The target is a DUF1905 domain-containing protein from Hyphomicrobiales.

Target sequence: MGEFEFDGELWLYPGKGGWHFVTLPAEIARQIKFLAEPGKRGWGSEAVIARTGKTDWTTSIFPDKASGSFLLPVKAEVRQREKLAAGQTMRIKLSLDGAKSRP

Starting binder, a nanobody: QVQLQESGGGLVQAGGSLRLSCTTSGFTFSDALLSWFRQAPGEEREFVGAIFGPLDSIDYADSVKGRFTISRDNAKNTFYLQMNSLKTEDTAVYYCAKGGPDAYLISLEGFQYWGQGTQVTVSS

In silico complex, binder last:
Amino acid sequence: MGEFEFDGELWLYPGKGGWHFVTLPAEIARQIKFLAEPGKRGWGSEAVIARTGKTDWTTSIFPDKASGSFLLPVKAEVRQREKLAAGQTMRIKLSLDGAKSRP
Amino acid sequence: QVQLQESGGGLVQAGGSLRLSCTTSGFTFSDALLSWFRQAPGEEREFVGAIFGPLDSIDYADSVKGRFTISRDNAKNTFYLQMNSLKTEDTAVYYCAKGGPDAYLISLEGFQYWGQGTQVTVSS
């Protein structure tokens, strides 16, 4: 229900913060918006549990006006463990179901 | 060196309002992930809300949605929390924090820089 699987390209945001992102495919983003909007007020970021390869991490996906989708941050620890660099395609599993209850 | 300093805490009656400020230096403010956390006595720090600077994307804990508003002034390197309709359960020390690429929004992980905190006390 709140679980998704897709391929996405890892890219480096051109600011100085060192942010690396994957842009969610449009169909996945539409499904997430549909699931998140009932009864919800305020901003559109969503807490997620993400997995690539053998590594899980908890993060948020952020709405991105430019793409009309969400950006998923991929933190340095994940990139190092899975040997990922900008320009590479990642297979990603996302879950919304448990992430809101995690501190 | 990264510095964060909270201000604006105090004593307020339930139903009242306060605005907290976090003045910052030592990093590119507009590209930062900045968050408010709070800690009540005997509890762990809990997420209140955050702004993701690159996208100007704001998120809140469910317990404060509709009552608290995050904003920032990039010219002043200042990050704000406007707290309205305060409840006694909002009583806590409030912290501002800066995360980097290793941070994730609702957890303390990756938030390596913290202010000293400001006390908010909501009386009935």

All structures and binding effects described here are computational predictions, not measurements.

The first step combines G100S and P101D in the binder's CDR3, and predicted binding moves neither up nor down. Both original residues graze target W19, and P101 also target K75; afterward only D101 brushes W19. The pose shifts, and binder Y104 trades target T58 for packing against W19 and P73 and a backbone hydrogen bond with S60. The starting design is retained.

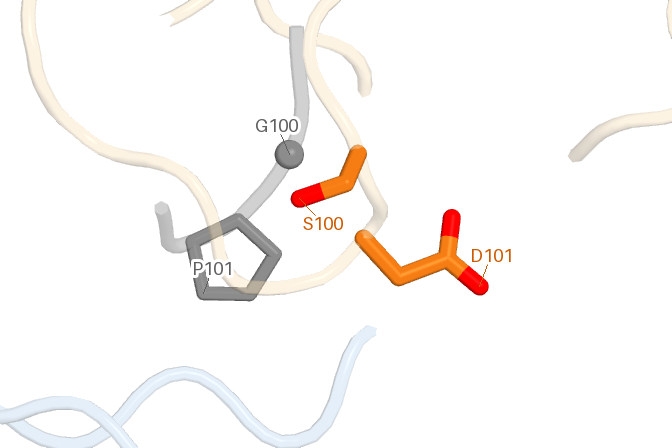
G100S and P101D, with the old binder overlaid on the new pose, old side chains gray and new ones orange; target residues, blue in close-ups, are too distant to appear. In every panel, a dashed line is a polar contact in that particular model; a bond that most other predictions lack is treated as absent in the text.

Within CDR3, the I106V change leaves predicted affinity about the same and is not kept. Isoleucine rests against target R102, whereas the shorter valine only skims target S45, S60 and S101, suggesting that the R102 contact contributes little.

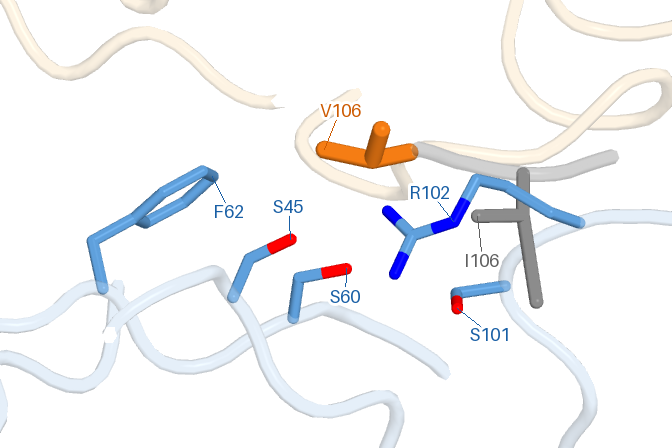
I106V near target S45, S60, S101 and R102, with the old binder overlaid on the new pose.

Relative to the best design so far, A103S in CDR3 gives an equivalent predicted binder and is set aside. Neither residue holds a steady contact. In the shifted pose, binder Y104 moves from target T58 and T59 to W19 and F62, while binder L105 takes up T58.

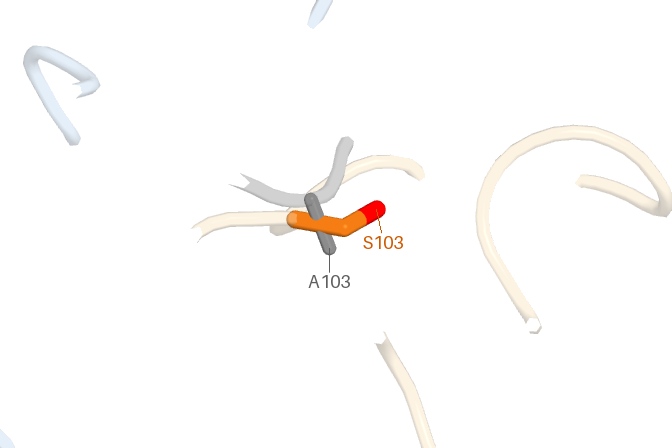
A103S, with no target residue close enough to draw.

The next step, L55W, I58L and D59Y in CDR2 with S107M in CDR3, is unfavorable for predicted binding and is discarded. Beforehand, binder L55 lies against target F62, D64 and L71, and binder D59 hydrogen-bonds to target S45, while I58 and S107 make little or no contact. The mutant cannot be placed reliably. Bulky rings may disrupt the CDR2 contacts, but no single mutation can be blamed.

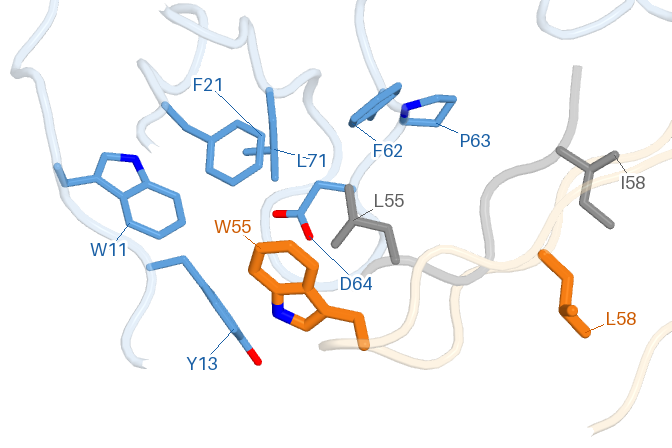
L55W and I58L, with target residues including Y13, F62, D64 and L71.

For F52W in CDR2, the direction of predicted binding is downward, so phenylalanine stays. It nestles among target W19, F21 and F62. Tryptophan yields no dependable pose and may be too large for this aromatic cluster.

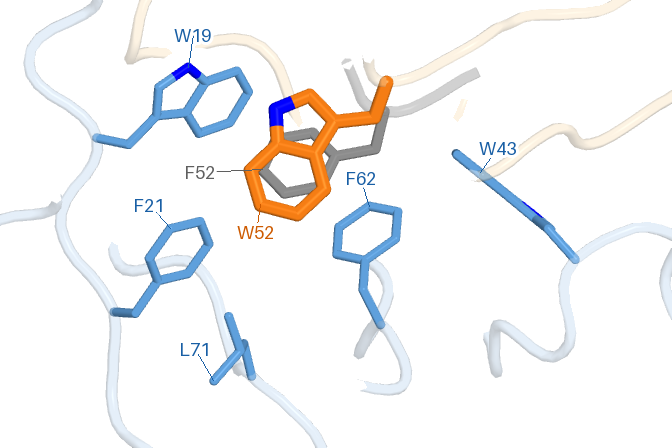
F52W with target W19, F21, W43, F62 and L71.

Within the binder, L33I in CDR1 together with F52Y decreases predicted affinity, and neither is kept. L33 originally has only a glancing contact with target W19, and the mutant's placement is uncertain. A tyrosine hydroxyl may be poorly accommodated in the aromatic cluster, although L33I could also contribute.

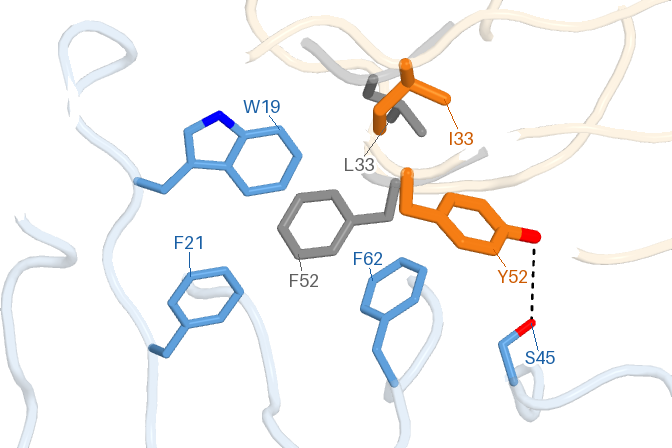
L33I and F52Y with target W19, F21, S45 and F62.

Compared with the best design so far, F52I with L55V is expected to bind about equally well and is not adopted. Binder I52 retains target W19 and F62 but loses F21, while binder V55 retains target F62 and L71 but loses D64. Smaller hydrophobic side chains apparently preserve enough of the nonpolar packing.

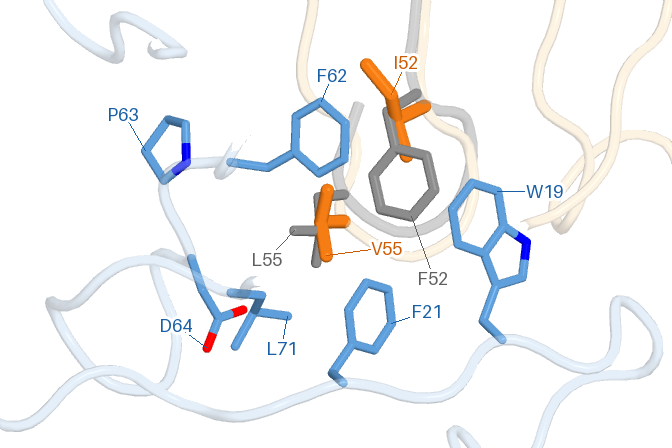
F52I and L55V with target W19, F21, F62, D64 and L71.

The computed effect of A103V in CDR3 is favorable for binding, and the mutation is carried forward. Alanine has no steady contact, and valine only brushes target W19. The pose shifts, with binder Y104 leaving target T58 for W19, P73 and K75. The benefit may be indirect, with branched valine shaping the loop in a way that serine does not.

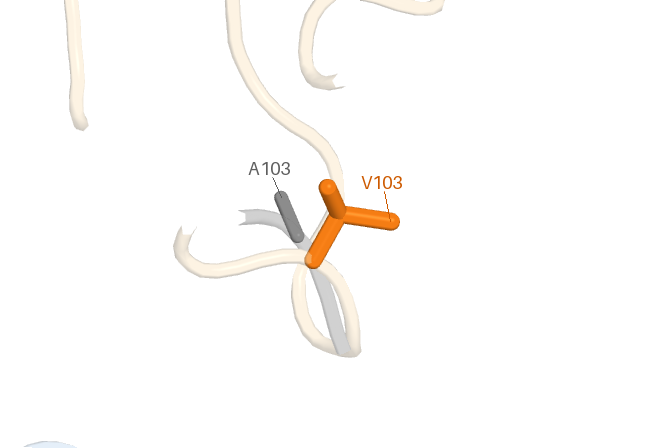
A103V, with no target residue within drawing distance.

With S57K in CDR2 and L105I in CDR3, predicted binding moves sharply downward, and both are dropped. Binder S57 had lightly touched target F62 and P63, and binder L105 had rested on target T58 and T59. No reliable pose emerges, so the contacts cannot show whether the long, charged lysine or the altered branching at 105 is responsible.

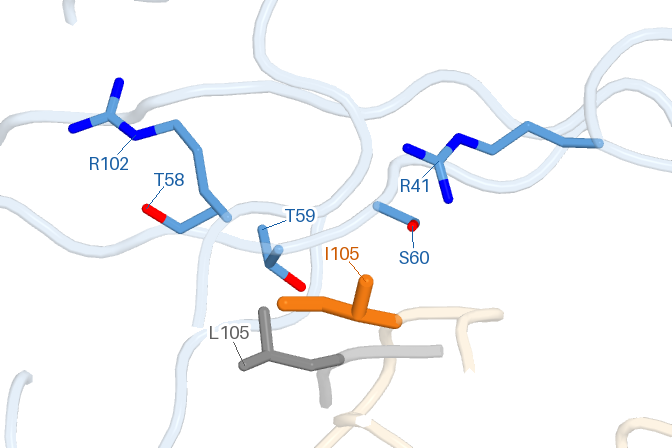
L105I with target R41, T58, T59, S60 and R102.

Across the binder's three CDRs, D31K, L55F, Y104I and L105H greatly decrease predicted affinity and are rejected. All four replace interface residues. Binder D31 hydrogen-bonds to the target backbone at K16 and G17, while binder L55, Y104 and L105 cover the target patches around F62, P73 and T59, respectively. Lysine cannot accept hydrogen bonds as aspartate does, but with four mutations and no trustworthy pose, that is only one possible cause.

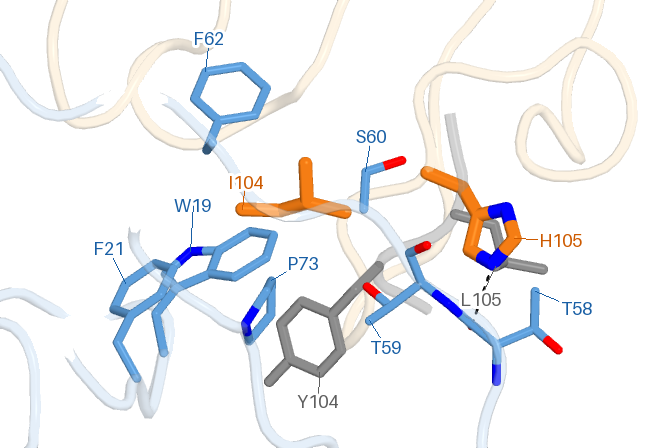
Y104I and L105H, with target residues including W19, T58, T59 and P73.

Relative to the best design so far, D31E in CDR1 with P54I in CDR2 makes an equivalent predicted binder and is not retained. Binder E31 keeps the hydrogen bonds to target K16 and G17 and meets G15, though the backbone bond to W19 disappears. Binder I54 adds target F21 to its packing but lacks proline's backbone bond to target Y13. CDR3 also gains contacts with target S60, K75 and A76. Gains and losses may cancel, and either acidic residue seems workable at 31.

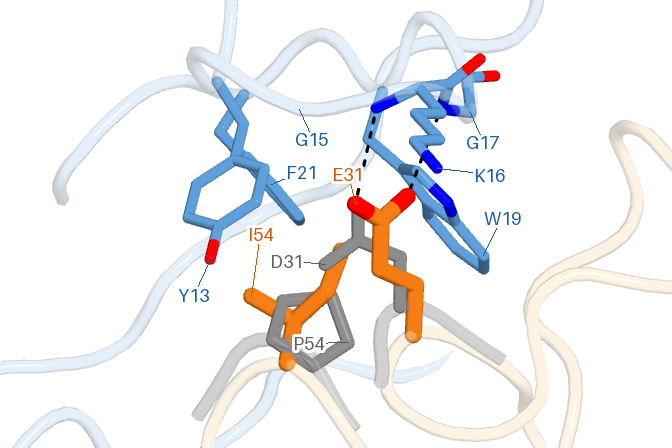
D31E and P54I with target Y13, G15, K16, G17, W19 and F21.

The CDR3 pair D102Q and Y104W has an unfavorable effect on modelled binding and is discarded. Binder position 102 loses its charge and still only grazes the target. Binder W104 keeps target W19 and P73 but loses V74 and K75. New backbone hydrogen bonds from binder W104 and I106 to target S60 apparently do not compensate. Either the larger ring or the missing negative charge near target K75 could be responsible.

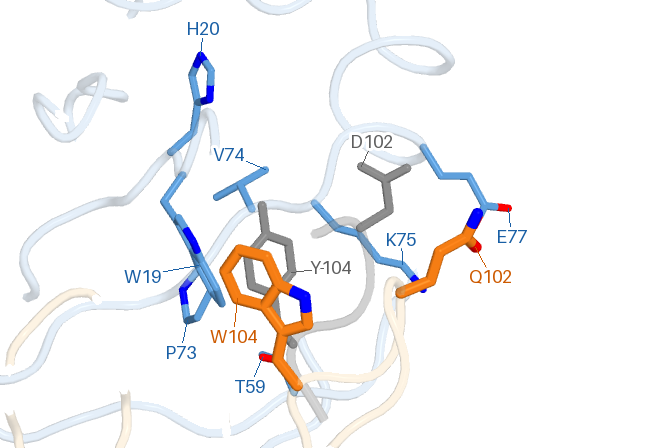
D102Q and Y104W, with target residues including W19, P73, V74, K75 and E77.

For S57N with D59L in CDR2, predicted binding goes down, and neither is carried forward. Binder N57 gains a hydrogen bond to the backbone of target P63, and CDR3 adds contacts with target S60, K75 and A76. However, binder D59 had packed against target W43 and G44 and hydrogen-bonded to both the backbone and side chain of S45, and leucine keeps none of this. Losing that polar anchor plausibly outweighs the gains, though the mutations are not tested separately.

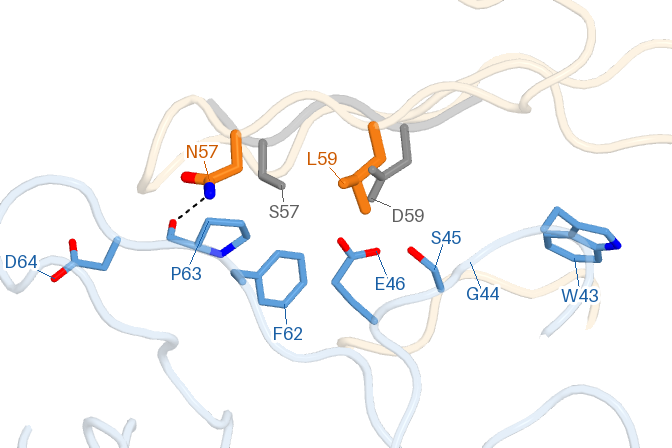
S57N and D59L, with target residues including W43, G44, S45 and P63.

Within CDR1, the D31L change decreases predicted affinity, so aspartate remains. Leucine lies against target K16 and W19, but the hydrogen bonds to K16, G17 and W19 vanish, and binder L55 loses target F62. This single mutation suggests that the target loop's backbone is better served by a hydrogen-bond acceptor than by nonpolar packing.

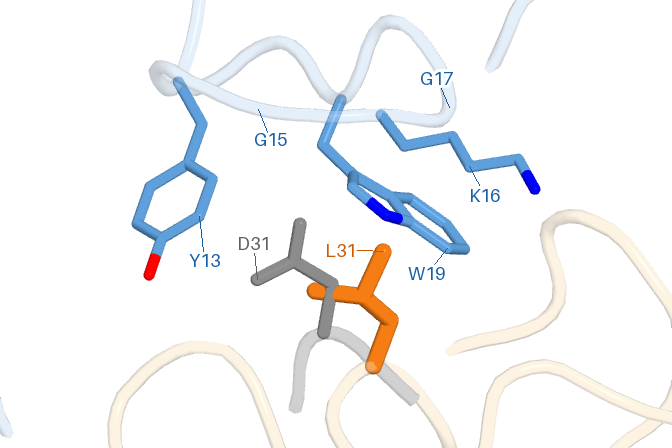
D31L with target Y13, G15, K16, G17 and W19.

Against the best design so far, P101D with L105S in CDR3 makes a better predicted binder, and both are kept. Binder P101 had skimmed target G17, whereas D101 has no steady contact; binder S105 keeps target T59 but gives up T58. As the pose shifts, binder D31 loses its bond to target K16 and engages W19 through its side chain instead of its backbone, and binder L55 replaces P54 against target Y13. These exchanges do not clearly explain the gain.

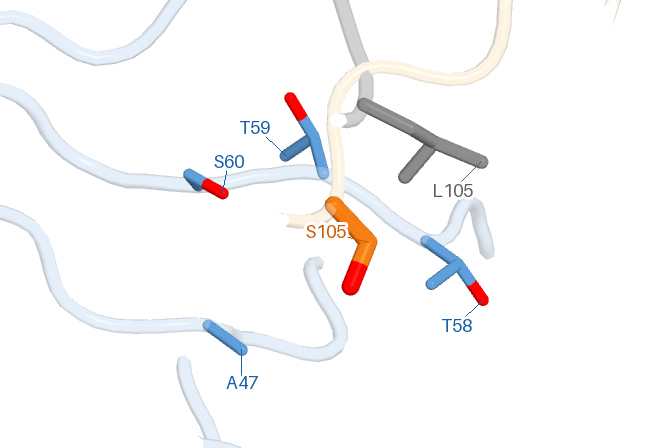
L105S with target A47, T58, T59 and S60.

The combined effect of L33V in CDR1 and G100S, S107E and L108P in CDR3 is favorable for predicted binding, and all four are carried forward. Binder V33 packs against target W19, where L33 had no steady contact. None of the three new CDR3 residues steadily touches the target, and S107's light contacts with target A47 and K100 are gone. The pose shifts again: binder T28 reaches target K16, binder D31 returns to its earlier bonds with target K16 and W19, and binder L55 leaves target Y13. Closer CDR1 packing or a reshaped CDR3 may help, but their contributions cannot be separated.

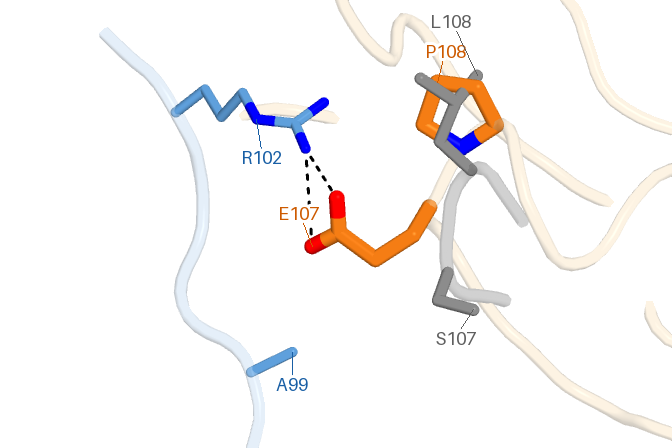
S107E and L108P near target A99 and R102, with the old binder overlaid on the new pose.

With D31Y and V33I in CDR1, the direction of predicted binding is steeply downward, and both are rejected. Binder D31 had hydrogen-bonded to target K16 and W19, with binder V33 also against W19, and the mutant has no credible placement. Loss of the carboxylate would fit the other results at 31, although crowding by isoleucine may contribute.

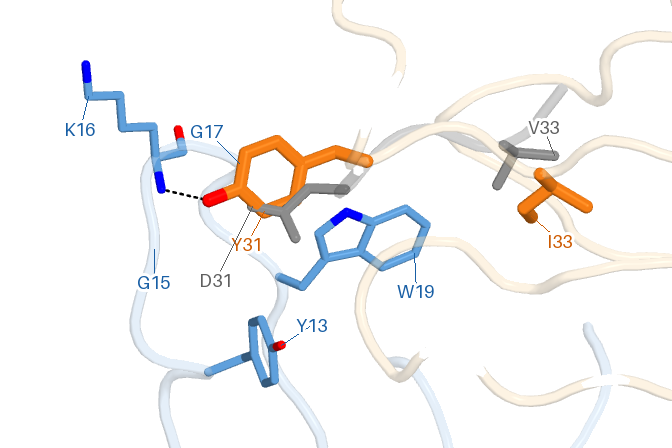
D31Y and V33I with target Y13, G15, K16, G17 and W19.

The best design overall carries L33V, G100S, P101D, A103V, L105S, S107E and L108P. It is predicted to bind far better than the starting design, with moderate confidence in the modelled interface.

Final sequence: QVQLQESGGGLVQAGGSLRLSCTTSGFTFSDAVLSWFRQAPGEEREFVGAIFGPLDSIDYADSVKGRFTISRDNAKNTFYLQMNSLKTEDTAVYYCAKGSDDVYSIEPEGFQYWGQGTQVTVSS

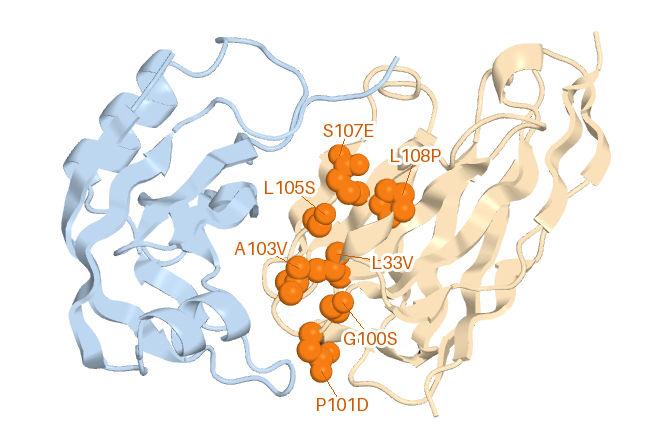
The final complex, with the target pale blue, the binder pale orange and side chains that differ from the start as orange spheres.

The predictions favor a binder that covers target Y13, W19, F21, F62 and L71 with moderately sized hydrophobic side chains, here V33, F52, P54 and L55, joined by Y104 against target S60 and F62. Around this patch they favor acidic residues: a carboxylate at binder 31 for the target backbone at K16, and binder D102, which in the final model hydrogen-bonds to the backbone of target A76 and forms a salt bridge with R79. Binder D59 also appears worth keeping, although its bonds to target S45 belong to earlier poses. In CDR3, valine at 103, finally against target K75, is the only improvement isolated by a single mutation; the others are favored only as groups. The predictions argue against tryptophan at binder 52 and leucine at 31. Less directly, from combined mutations, they disfavor tyrosine at 52, other nonacidic residues at 31, isoleucine at 33, aromatic rings at 55 and replacement of D59, D102 or Y104.